A methionine on one helix of the Rap1a immunity protein domain-containing protein lies among aromatic and aliphatic side chains, forming a greasy patch that a 124-residue nanobody meets with its CDR3 loop.

The target sequence: MRAWTILASLLLTTAPTIAASPTAAQKTEFHTVCMGIADNETLCSCKADAAMTLIDESFMAMVIGAMKGASVPKETYVAYNTYVAKSNQICKPDY

The starting nanobody: QVQLQESGGGLVQPGGSLRLSCAASGFTFSNYAMSWVRQAPGEGREWVSDITLKGRITFYADSVKGRFTIARDNVKNTLYLLMDSLKSDDTAVYYCARGDEVFPMLSVELADHWGQGTQVTVSS

Backbone model:
Amino acid sequence: MRAWTILASLLLTTAPTIAASPTAAQKTEFHTVCMGIADNETLCSCKADAAMTLIDESFMAMVIGAMKGASVPKETYVAYNTYVAKSNQICKPDY
Amino acid sequence: QVQLQESGGGLVQPGGSLRLSCAASGFTFSNYAMSWVRQAPGEGREWVSDITLKGRITFYADSVKGRFTIARDNVKNTLYLLMDSLKSDDTAVYYCARGDEVFPMLSVELADHWGQGTQVTVSS
């Protein structure tokens, strides 16, 4: 007697990578680090809110690291500069 | 208007030291990160160093790390670059540049204002 066991192959479909939004914890950390740098609640709240709409989770991690003194990969400099410019357009329209 | 005025450049021998200064006016100096940038003859501008607006965090290009020290005095509205162990490759015009309020510059592309520059020449 041989029972034919149908091996159900578990198809691990990799979903298309969708850039995740930054987390609430990342927003809080961004705000805290910004306050340590600038000590400016209005500016730091605005820039934290802007980051939640402008960049994804992985890029936010890189930005927070840069604000703390971490190295930034040179291949990301164009995207980093674009983000900073857009953040300033939102948060410094009268400067 | 924003004005940045560098000084303290000169001719030094290899292994020598210089201190550059940058006097800032026309803006609230303590609200901006500041940078040093240099340009050697026939070359593009090279980012050298950043300092955050309170002076707590500093950044250096690998080519100057351990030899250069950036500092600021927010009472005197002055940016400094202490250069030690100078090499011939450090020969350039040095500019101070105004950066962002929060974000490090890390490259020359985010600077919105520049000084006239001060010449540093390292030769025997």

That methionine is target M67, with numbering sequential along each chain rather than by an antibody scheme. Binder V102 and F103 both rest against it, while CDR2 lies alongside, against target G36 to D39, K68 and G69. All structures and outcomes here are computed, not measured. Each mutant is made from the incumbent, the best binder so far, and compared with it.

Introducing P to M at position 104 decreases the binder's predicted affinity. The methionine keeps this CDR3 position's contact with target A66 and its backbone hydrogen bond to Y80, but binder V102 loses target M67 and binder F103 loses target V63. The proline's rigid ring may help seat its neighbours.

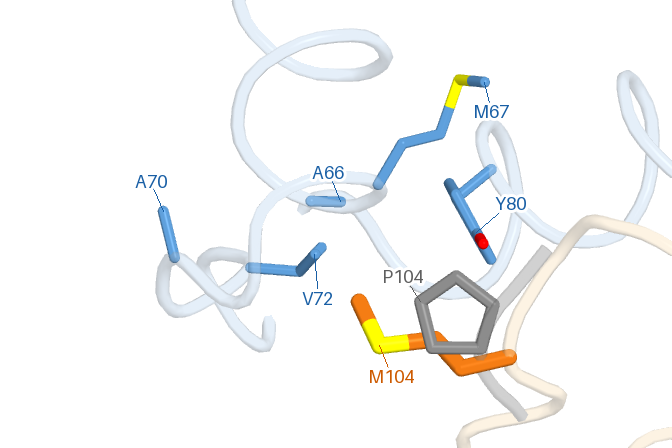
P to M at position 104 near target A66, M67 and Y80, with the old side chain gray, the new one orange and target residues blue. Only one of the repeated predictions is pictured each time, with dashes for its possible hydrogen bonds; the text counts only contacts that most of the models share.

With V to L at position 102 and M to A at position 105, the modelled hold is tighter, and this mutant becomes the incumbent. The longer leucine keeps target C34, K47 and M67 and trades L43 for I37, while either residue at 105 only grazes the target. Binder K54 loses its salt bridge to target D39, and binder P104 loses target A66. Leucine may fill the patch better, though the two mutations cannot be separated.

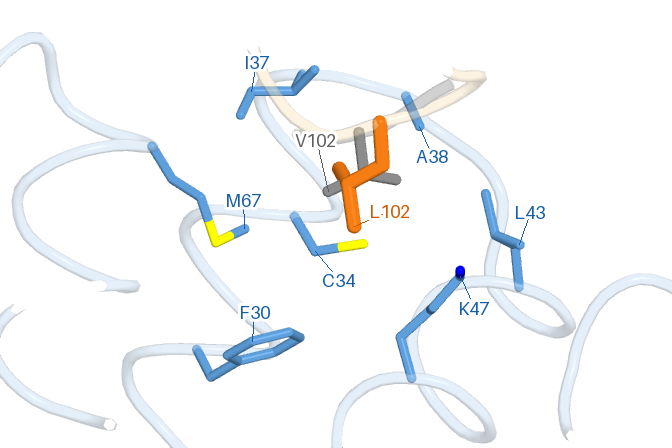
V to L at position 102, among target C34, I37, L43, K47 and M67.

The computed affinity of the mutant with S to N at position 107 comes out ahead of the incumbent's, so it is carried forward. Asparagine still lies against target Y77, and its longer amide side chain adds a hydrogen bond to N81, a plausible source of the gain. Nearby, binder L110 picks up target Y80, while binder L106 stops packing against target Y77.

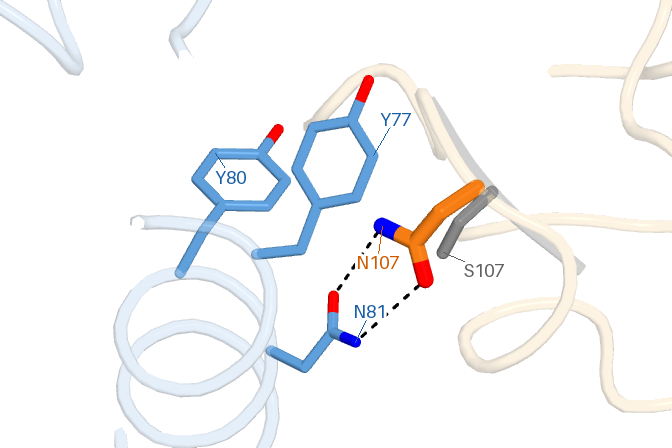
S to N at position 107, beside target Y77, Y80 and N81.

Against the incumbent, N to P at position 107 is predicted to lose heavily on binding. Proline touches target Y77, Y80 and N81 but cannot donate a hydrogen bond. The bond to N81 goes, as does one from the backbone of binder L106 to target Y77, and the added packing apparently cannot compensate.

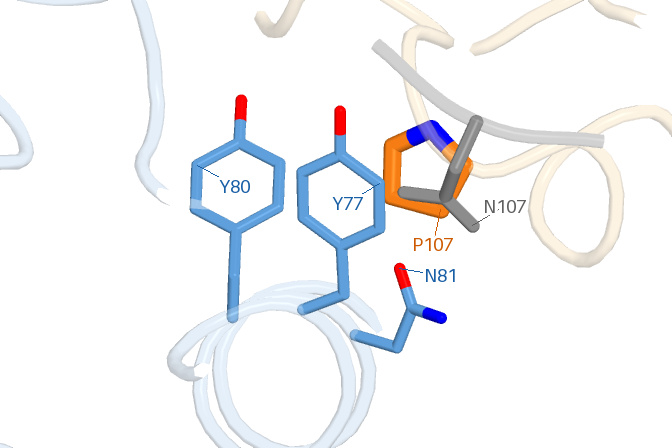
N to P at position 107, beside target Y77, Y80 and N81.

The mutant with F to P at position 103 and P to A at position 104 is expected to bind far more weakly than the incumbent. It cannot be placed reliably on the target. The phenyl ring it gives up spans target F30, V63, M67, Y83 and V84, and moving the proline probably reshapes the loop as well. Either could be responsible.

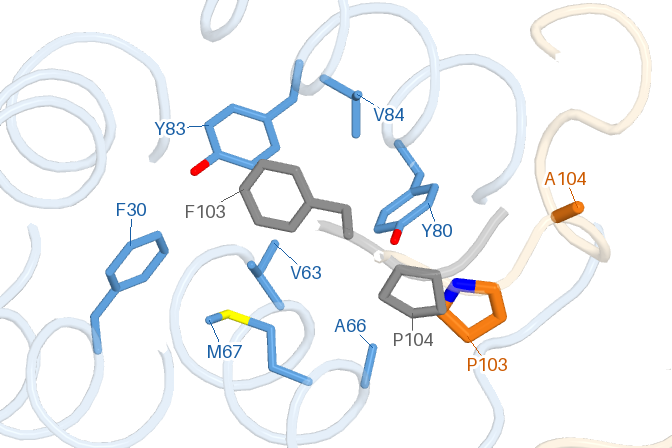
F to P at position 103 and P to A at position 104, laid onto the earlier design's pose near target F30, M67, Y80 and Y83.

Here's the deal with D to T at position 100 plus N to P at position 107: predicted binding is much worse. No dependable pose emerges. The original side chains hydrogen-bond to target N88 and N81 respectively, and since this proline is costly alone, we learn little about threonine.

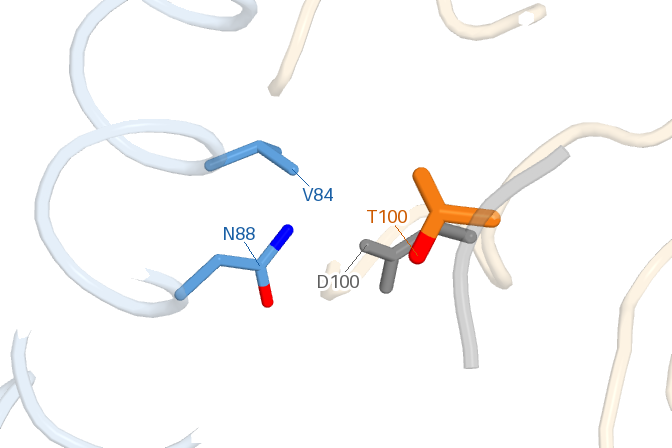
D to T at position 100, laid onto the earlier design's pose beside target V84 and N88.

Introducing I to E at position 57, in CDR2, sharply decreases predicted affinity. Both side chains lie against target K68, so the contacts do not explain the drop. A glutamate beside a lysine looks attractive, but no salt bridge appears, and partly burying an unpaired charge may be the cost.

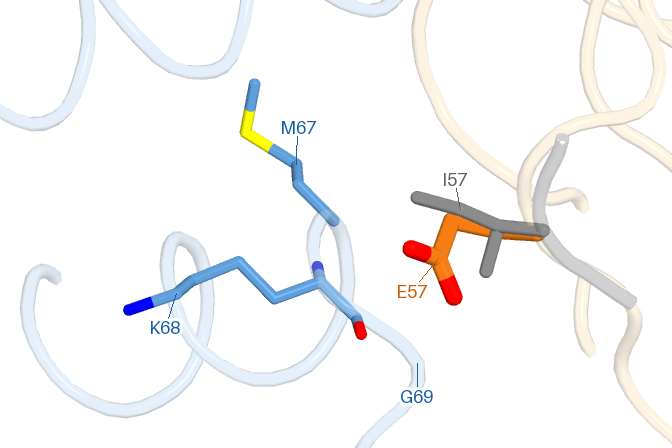
I to E at position 57, next to target M67, K68 and G69.

With F to L at position 59 and D to Y at position 100, the modelled grip is far looser. Leucine keeps target G69 but no longer reaches A66, and tyrosine leans on target V84 and N88 without the hydrogen bond to N88. New contacts elsewhere, such as binder Y32 against target Y95, seem not to repay these losses.

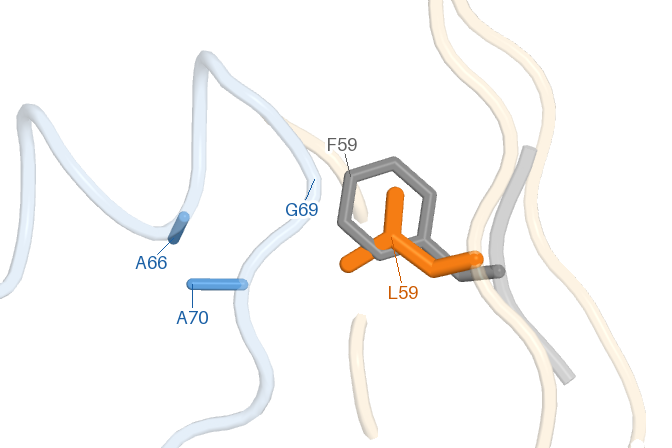
F to L at position 59, by target A66, G69 and A70.

For L to M at position 53 with D to L at position 100, computed affinity comes out far behind the incumbent's. The pose is too uncertain to read. In the incumbent, binder L53 covers target I37 and A38. Methionine might do likewise, whereas a leucine side chain at 100 cannot hydrogen-bond to target N88, which makes it the likelier culprit.

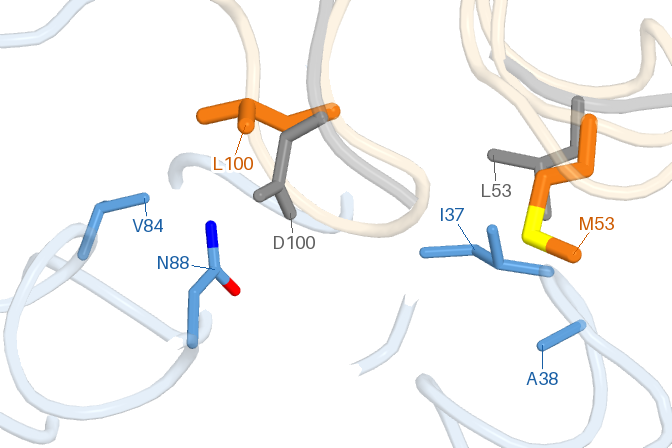
L to M at position 53 and D to L at position 100, with target I37, A38, V84 and N88.

Against the incumbent, L to I at position 102 likely loses on predicted binding, and by a lot. Isoleucine keeps target C34, I37 and K47 but exchanges M67 for F30, and its binder neighbours even gain contacts. The two side chains are the same size, so shape probably matters: branching next to the backbone may fit poorly here, consistent with the earlier gain when valine is replaced.

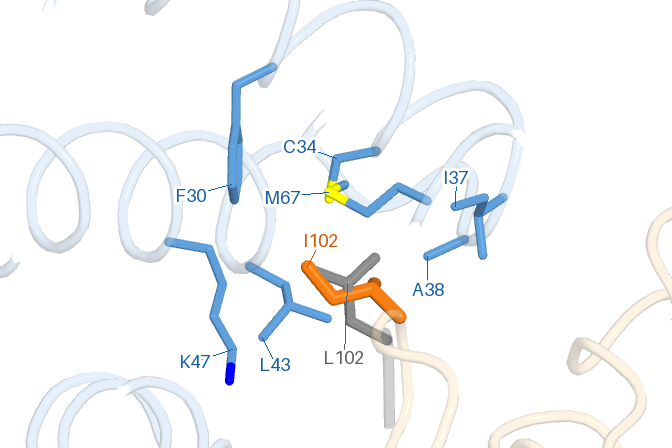
L to I at position 102, among target F30, C34, I37, K47 and M67.

The mutant with D to G at position 100 and L to G at position 106 is expected to show much weaker binding. It has no trustworthy pose. It removes both the side chain bonded to target N88 and the one covering target V72 and Y80, and two glycines probably slacken CDR3 too.

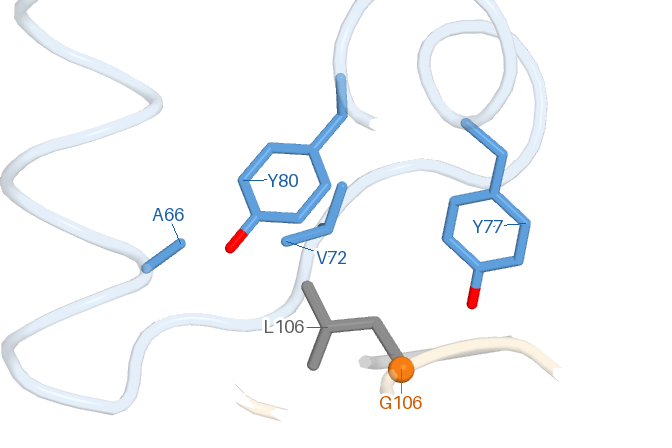
L to G at position 106, near target V72, Y77 and Y80.

The story with K to H at position 54 plus N to T at position 107 is that modelled binding is far worse. Histidine, like lysine, only skims target I37 to D39. Threonine keeps the contact with target Y77 and the hydrogen bond to N81, but binder L106 loses its backbone bond to Y77. Neither mutation is isolated, yet keeping the N81 bond evidently does not suffice.

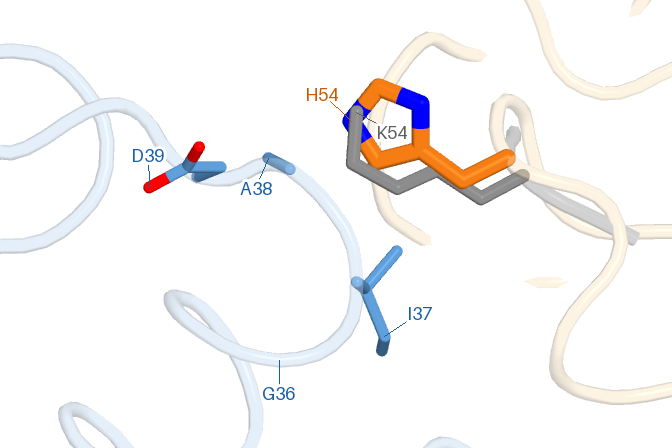
K to H at position 54, beside target G36, I37, A38 and D39.

Introducing I to Y at position 57 and F to N at position 59 leaves predicted affinity about unchanged, and the incumbent stays. Tyrosine adds target I37 and M67 to the K68 contact. Asparagine gives up target A66 but hydrogen-bonds to the backbone of G69 and A70. The new contacts may just offset the lost phenyl ring and the cost of stripping water from polar groups.

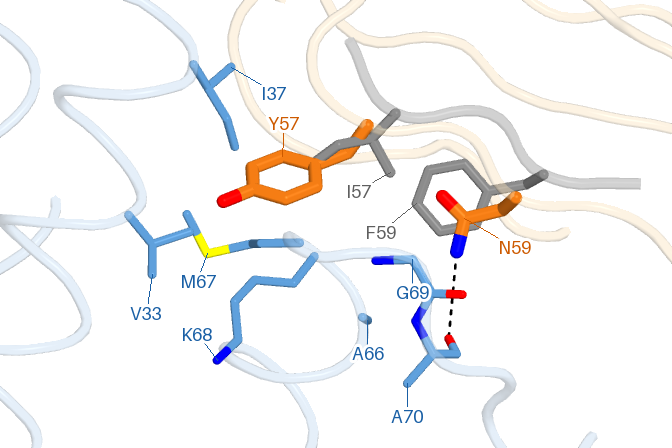
I to Y at position 57 and F to N at position 59, with target I37 and A66 to A70.

With P to L at position 104, the computed hold is much looser. Leucine makes no lasting contact, and the backbone hydrogen bond to target Y80 disappears. Binder F59, L106 and L110 also lose target A66, Y80 and V84 respectively. As with methionine, the damage spreads, suggesting that proline organises the loop.

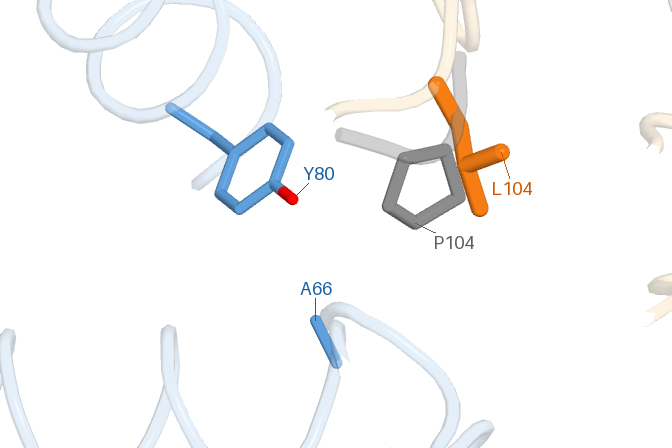
P to L at position 104, near target A66 and Y80.

The predicted affinity of the mutant with Y to R at position 32 and T to D at position 52 comes out ahead, making it the incumbent. Direct contacts do not explain this: before and after, position 32 in CDR1 has no stable partner and position 52 only brushes target I37. The effect may be indirect, as binder K54 gains a hydrogen bond to the backbone of target G36 and binder P104 regains target A66.

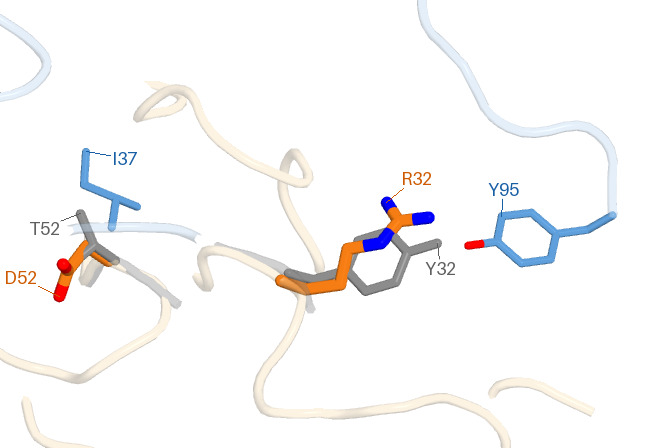
Y to R at position 32 and T to D at position 52, with target I37 and Y95.

Against the incumbent, D to S at position 100 is predicted to lose badly on binding, with no convincing pose. Here the aspartate is replaced alone, and even a small polar substitute fails. Its hydrogen bond to target N88 may need the carboxylate's reach or charge.

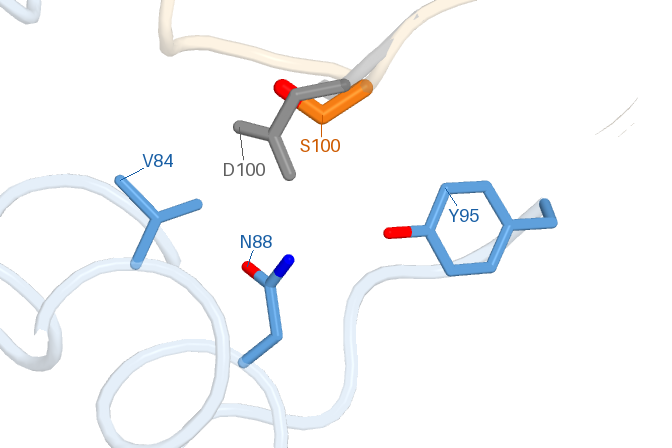
D to S at position 100, near target V84, N88 and Y95.

The mutant with I to R at position 57 and N to P at position 107 is expected to bind far more weakly than the incumbent. Arginine keeps target I37 and swaps the K68 contact for a hydrogen bond to the backbone of M67, while proline again forfeits the bond to target N81. The pose shifts, and binder K54, F59 and L102 each lose a contact. Given proline's effect alone, arginine cannot be judged.

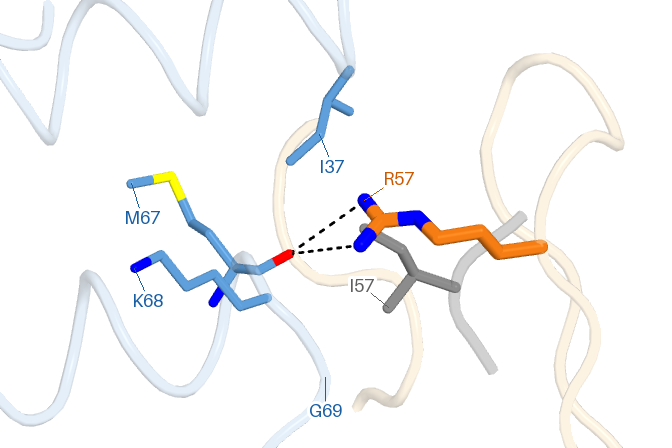
I to R at position 57, by target I37, M67, K68 and G69.

As for E to V at position 101 with F to V at position 103, it binds much worse in the prediction. No reliable pose is found. Binder E101 only grazes target A38, L43 and P93, so suspicion falls on position 103, where valine is probably too small to span target F30, V63, M67, Y83 and V84.

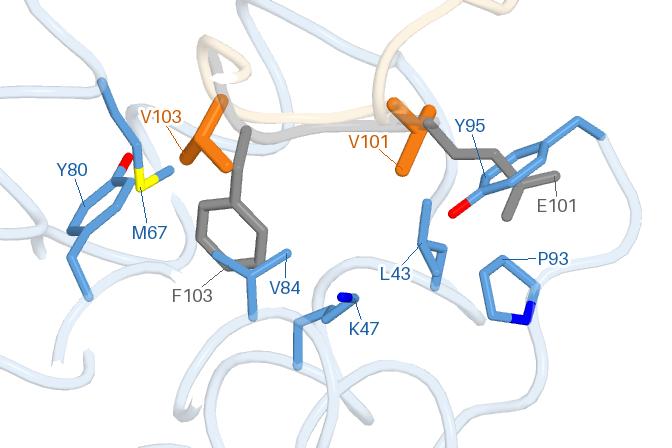
F to V at position 103 and E to V at position 101, with target L43, M67, V84 and P93.

The best design overall carries Y to R at position 32, T to D at 52, V to L at 102, M to A at 105 and S to N at 107. Its predicted binding is far better than the starting nanobody's, and its interface is modelled with confidence.

Its sequence: QVQLQESGGGLVQPGGSLRLSCAASGFTFSNRAMSWVRQAPGEGREWVSDIDLKGRITFYADSVKGRFTIARDNVKNTLYLLMDSLKSDDTAVYYCARGDELFPALNVELADHWGQGTQVTVSS

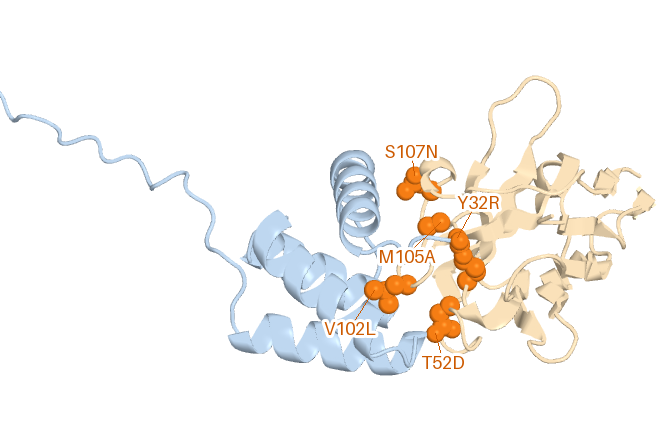
The whole final complex, target pale blue and binder pale orange, with side chains that differ from the start as orange spheres.

The predictions favor a binder whose CDR3 presents a well-shaped hydrophobic core. That means leucine at 102 against target F30, C34, I37, K47 and M67, phenylalanine at 103 reaching from target M67 to Y83, and proline at 104, apparently to hold the loop. Leucines at 106 and 110 extend this surface over target Y80. Around it they favor specific polar partners: aspartate at 100 for target N88, asparagine at 107 for target N81, and an intact backbone bond from binder L106 to target Y77.

CDR2 supplies hydrophobic side chains at 53, 57 and 59 and hydrogen bonds from 54 and 56 to the backbone of target G36, although tyrosine at 57 paired with asparagine at 59 does about as well. The predictions argue against glutamate at 57, isoleucine at 102, proline at 107 and replacing binder D100 or P104. They probably also argue against shrinking binder F103, though it is only ever changed alongside a neighbour.